# Nanobody mutations against a glutaredoxin domain-containing protein

The target was a glutaredoxin domain-containing protein from a Clostridiales bacterium.

Target sequence: MKINIEKAVDITNTCLCCNTIKEIEEKLKEYNEKNKTEYTLEIKCFLYTTNDCGICALAKNLIKSQNLKIQVIHAESDQQIEYLRENNVHSFPALEIKAGEKTEFITGSEAGAYIASNMSKFK

Starting nanobody, numbered sequentially: QVQLQESGGGLVQPGGSLRLSCAASGLVDSIVLEGWFRQAPGKEREFVAMILVSEDFSDYADSVKGRFTISRDNGKNTVYLQMDSLKPEDTAVYYCAAVLTDSDNNKEDGPGLSWGQGTQVTVSS

All structures and binding effects reported here were computed, and none was measured.

## The CDR2 and CDR3 loops

L100N and D109E altered CDR3 of the starting binder, which served as the reference and had no reliable pose from which to read contacts. Predicted affinity held steady. The pose remained uncertain, and neither mutation was kept.

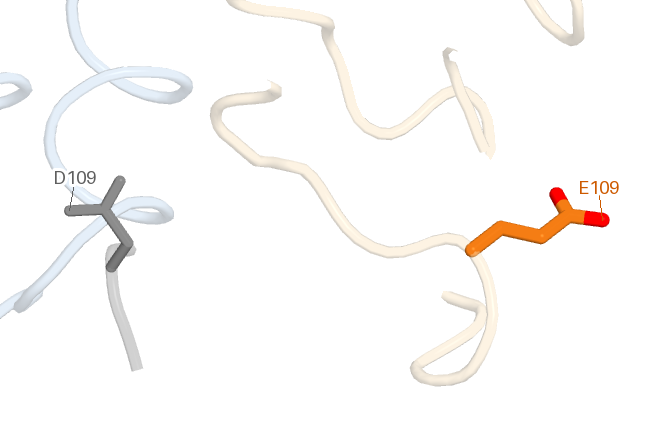
D109E, with the old binder overlaid on the new pose and no target residue near enough to draw; close-ups show old side chains gray, new ones orange and target residues blue. In every panel, a dashed line is a polar contact in that particular model; the text follows the consensus of the predictions, so the two can differ.

V99S and G110Y changed two other CDR3 residues of unknown placement. In the reference, the pair seemed unfavorable to predicted binding and was discarded. No dependable pose emerged to explain why.

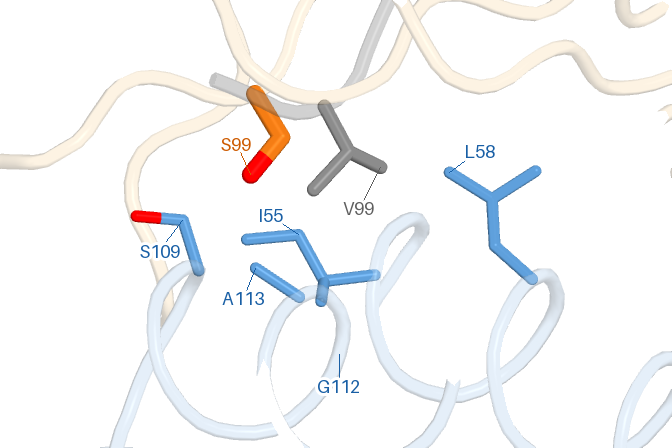
V99S with target I55, L58, S109, G112 and A113.

F57K in CDR2 was combined with D109H and G112K in CDR3, again without known contacts. So mutated, the binder was expected to bind less strongly, and the set was dropped. It added positive charge, but the unresolved pose left the cause open.

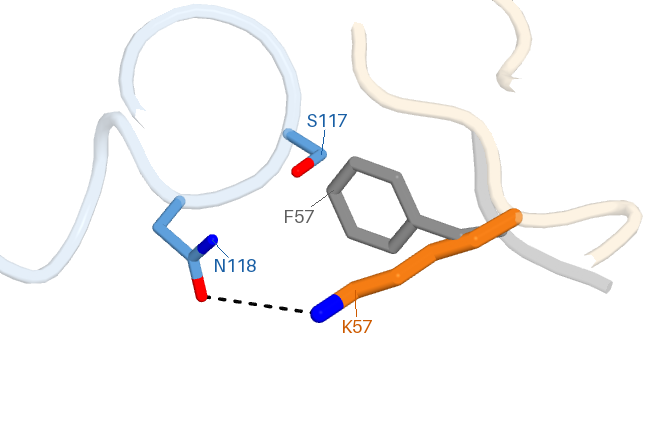
F57K with target S117 and N118, the old binder overlaid on the new pose.

S54K and S58T in CDR2 accompanied T101A in CDR3, all at sites with undefined contacts. Predicted binding was level with the reference, which was retained. The binder still lacked a settled position.

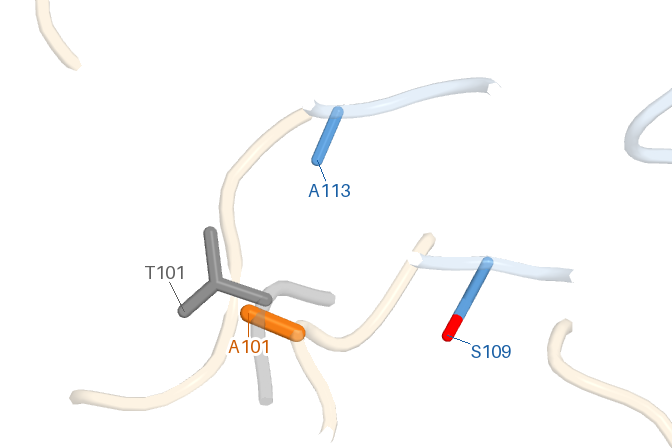
T101A with target S109 and A113.

F57I and D109S replaced a CDR2 aromatic ring and a CDR3 acid, neither reliably placed. The variant was a stronger predicted binder and became the reference. A credible pose appeared, with binder I57 resting against target Q66 and binder S109 making no consistent contact. A smaller hydrophobic side chain may have fitted better, though the two mutations were not separated.

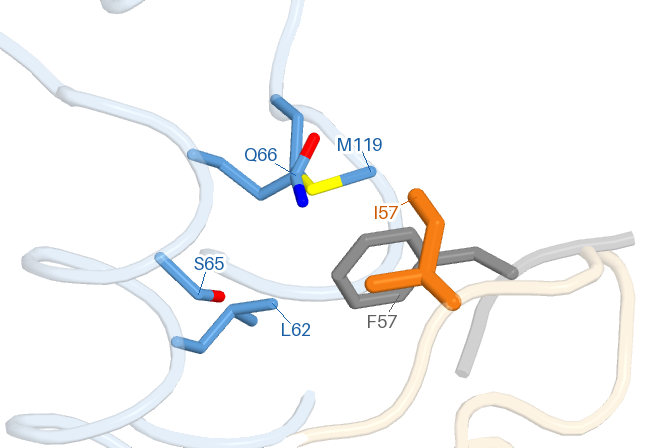
F57I with target L62, S65, Q66 and M119.

M50A, L52Q and E55D all fell in CDR2. Binder M50 had packed against target L58, N61 and L62, binder L52 against target L62 and M119, and binder E55 had grazed target M119. Predicted affinity fell sharply, and the mutations were rejected. The pose became unreliable, plausibly because shortening M50 and making L52 polar stripped cover from a hydrophobic patch.

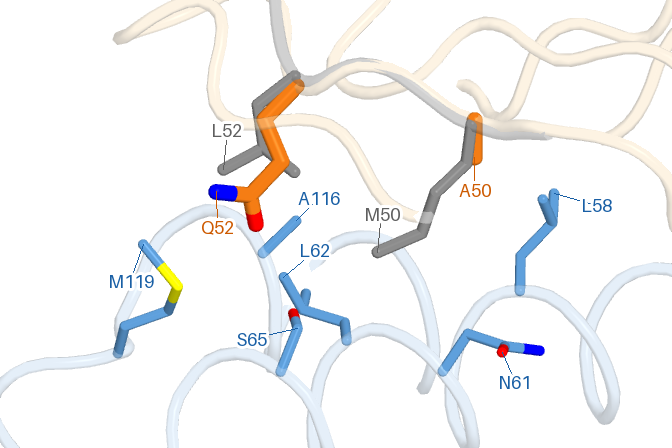
L52Q and M50A, overlaid on the earlier pose, with target L58, N61, L62 and M119.

## CDR1 and CDR3 at the target helices

L33I changed a CDR1 residue lying against target L58, and P111N a CDR3 residue brushing target S109. The pair appeared favorable to predicted binding and was carried forward. Binder I33 met target A116, binder N111 lightly touched target D52 and I55, and binder M50 lost target N61. Altered packing or a loop freed from proline could have been responsible.

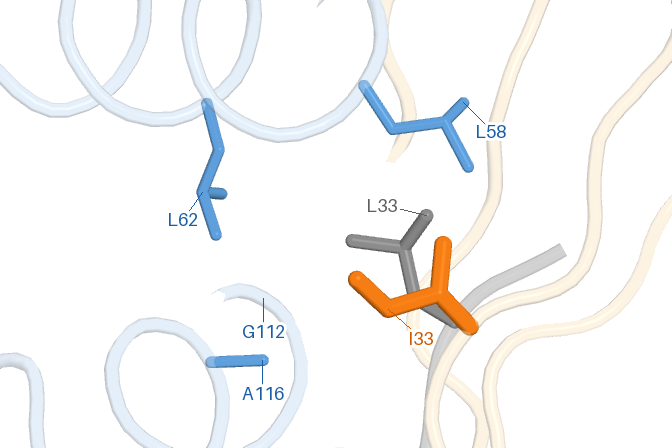
L33I with target L58, L62, G112 and A116.

T101S and G110K modified CDR3, where T101 had skimmed target A113 and S117 and G110 had no lasting contact. With both, the binder was expected to bind about as strongly, so the reference stood. Binder S101 still grazed target A113 and K110 found no partner, suggesting that these side chains contributed little.

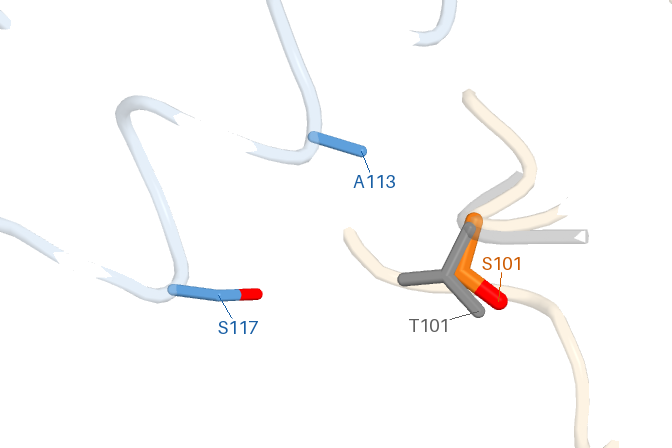
T101S with target A113 and S117.

V99L, N106G and K107E were also in CDR3, and of the original residues only V99 had a steady contact, with target A113. Predicted binding rose, and this variant became the reference. Binder L99 reached target I55, S109 and G112, while binder I33 gained target L58 and binder M50 regained target N61. Binder G106 and E107 stayed unengaged, so the longer leucine was the likeliest contributor, although it was not tested alone.

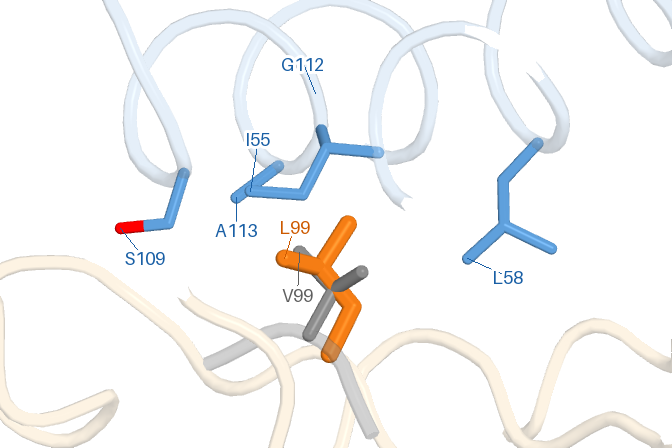
V99L with target I55, L58, S109, G112 and A113.

V32G removed a CDR1 side chain that had lightly touched target A113, A116 and S117. The variant was a weaker predicted binder than the reference and was set aside. Glycine kept no stable contact, so the loss may have reflected missing nonpolar surface or a looser loop.

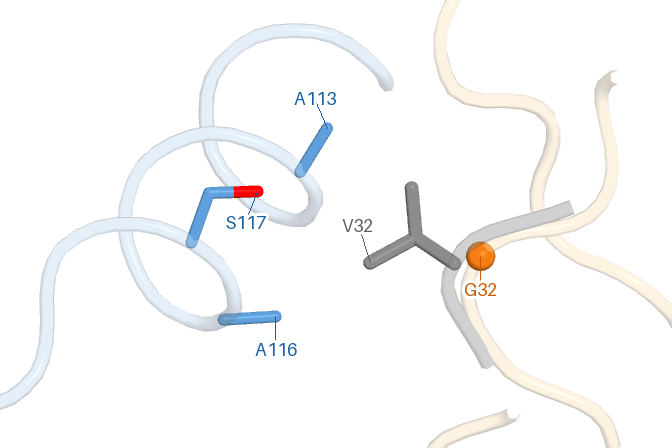
V32G with target A113, A116 and S117.

N105Y enlarged a CDR3 residue that had lain against target S109. Modelled affinity was essentially unchanged, and the mutation was not adopted. The tyrosine made no persistent contact, implying that the original one was dispensable.

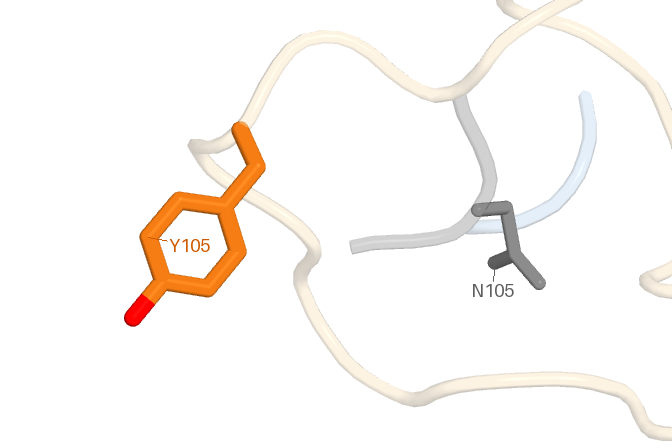
N105Y, with the old binder overlaid on the new pose and no target residue near enough to draw.

I33P and L113S replaced a CDR1 residue packed against target L58 and A116 and a CDR3 residue packed against target G54, I55 and L58. The pair proved highly unfavorable to predicted binding and was discarded. The pose shifted, leaving binder P33 with only target A116 and binder S113 beside target D52. Framework F37 and F47 lost target G54 and L58, respectively, and binder L99 traded target S109 for L58. New contacts from binder E55 to target M119 and binder W115 to target C53 evidently did not compensate for the disrupted hydrophobic packing.

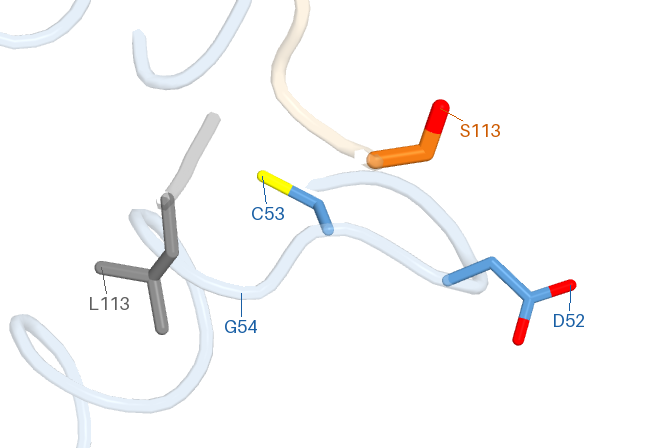
L113S with target D52, C53 and G54, the old binder overlaid on the new pose.

## CDR2 and CDR3 around the hydrophobic patch

M50I and N111H altered the CDR2 residue covering target L58, N61 and L62 and the CDR3 residue grazing target D52, G54 and I55. Thus mutated, the binder was expected to bind far less strongly, and neither change was kept. No reliable pose remained. Branched isoleucine may have lacked methionine's flexible reach, or histidine may have crowded its site.

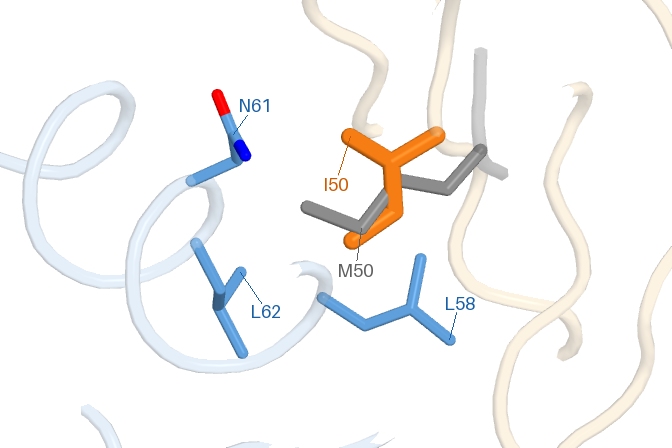
M50I with target L58, N61 and L62.

L52K in CDR2 was combined with L99R and N111Y in CDR3. Binder L52 had contacted target L62 and M119, binder L99 target I55, S109 and G112, and binder N111 had brushed target D52, G54 and I55. Predicted binding dropped far below the reference, which was retained. The pose again became uncertain, perhaps because charges replaced two packing leucines, though the bulky tyrosine could also have interfered.

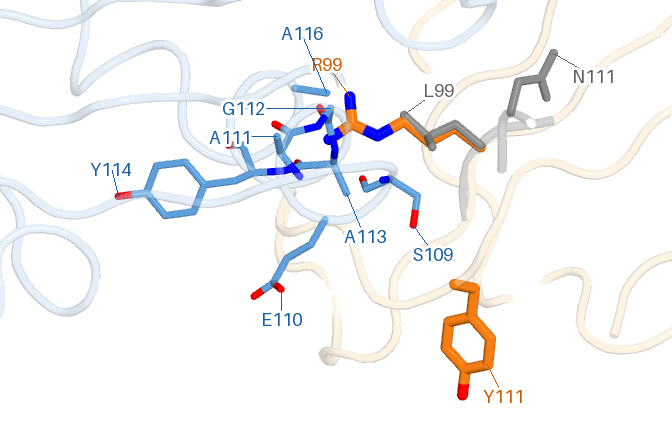
L99R and N111Y, overlaid on the earlier pose, with target S109, E110, G112, A113 and A116.

G112D added an acidic side chain in CDR3, where glycine had lightly touched target I55 and S109. The variant was a stronger predicted binder and became the reference. Binder D112 only grazed target I55, but the backbone of binder G110 gained a hydrogen bond to target S109. The benefit was therefore probably indirect, through the loop's conformation.

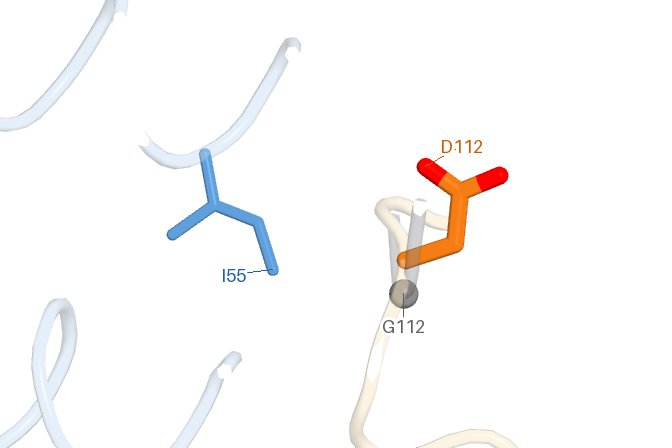
G112D with target I55.

E55D and I57L modified CDR2, where E55 had skimmed target M119 and I57 had rested on target Q66. Predicted affinity held steady, and the reference was kept. Binder L57 preserved the Q66 contact, while D55 had no steady partner. Binder L52 lost target L62 and binder D59 lost target S65, possibly offset by binder D102 no longer lying close to the like-charged target E110.

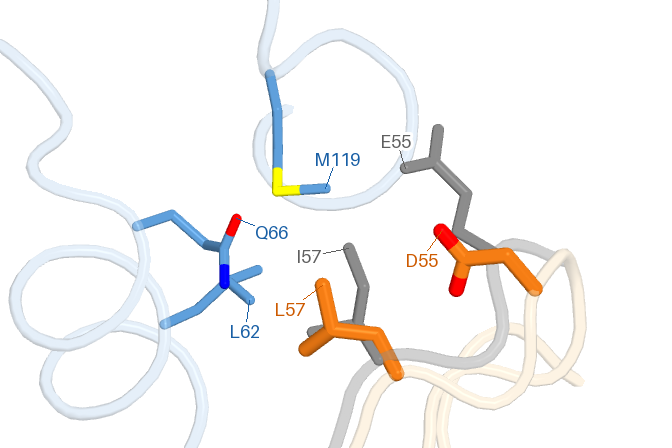
I57L and E55D with target L62, Q66 and M119.

## The complex

The best design carried L33I, F57I, V99L, N106G, K107E, D109S, P111N and G112D. It had a confidently modelled interface and far better predicted binding than the starting nanobody.

Final sequence: QVQLQESGGGLVQPGGSLRLSCAASGLVDSIVIEGWFRQAPGKEREFVAMILVSEDISDYADSVKGRFTISRDNGKNTVYLQMDSLKPEDTAVYYCAALLTDSDNGEESGNDLSWGQGTQVTVSS

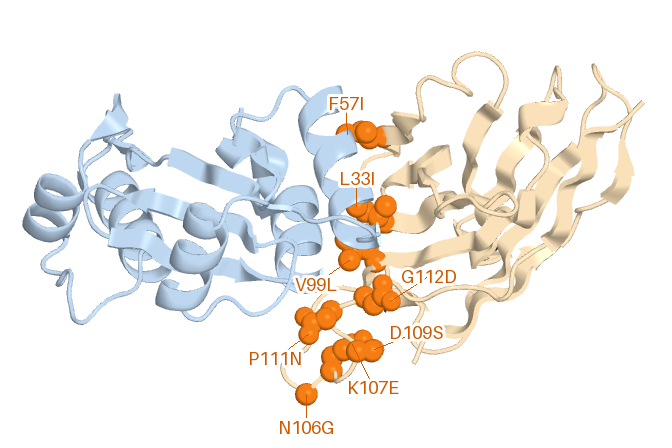
The final complex, with the target pale blue, the binder pale orange and side chains that differ from the start as orange spheres.

## What the target wants from a binder

The predictions favored hydrophobic cover over the helical surface formed by target I55, L58, L62, A116 and M119. Binder I33, M50, L113 and framework F37 and F47 converged on target L58, flanked by binder L52 and L99. They also favored valine over glycine at binder position 32 and accepted isoleucine or leucine at 57.

In CDR3, the preferred arrangement had aspartate at 112, backbone hydrogen bonding from G110 to target S109, and N111, which hydrogen-bonded to target S91 in the final model. Binder positions 101 and 105 tolerated the substitutions tried. Binder E44 and D102 remained near the like-charged target D52 and E110, respectively, and mutating them was untested.

The predictions argued against shortening or branching binder M50, polar or charged residues at 52, 99 and 113, proline at 33 and aromatic rings at 111. Each of these was tried only alongside other mutations, so their individual costs remained inferences.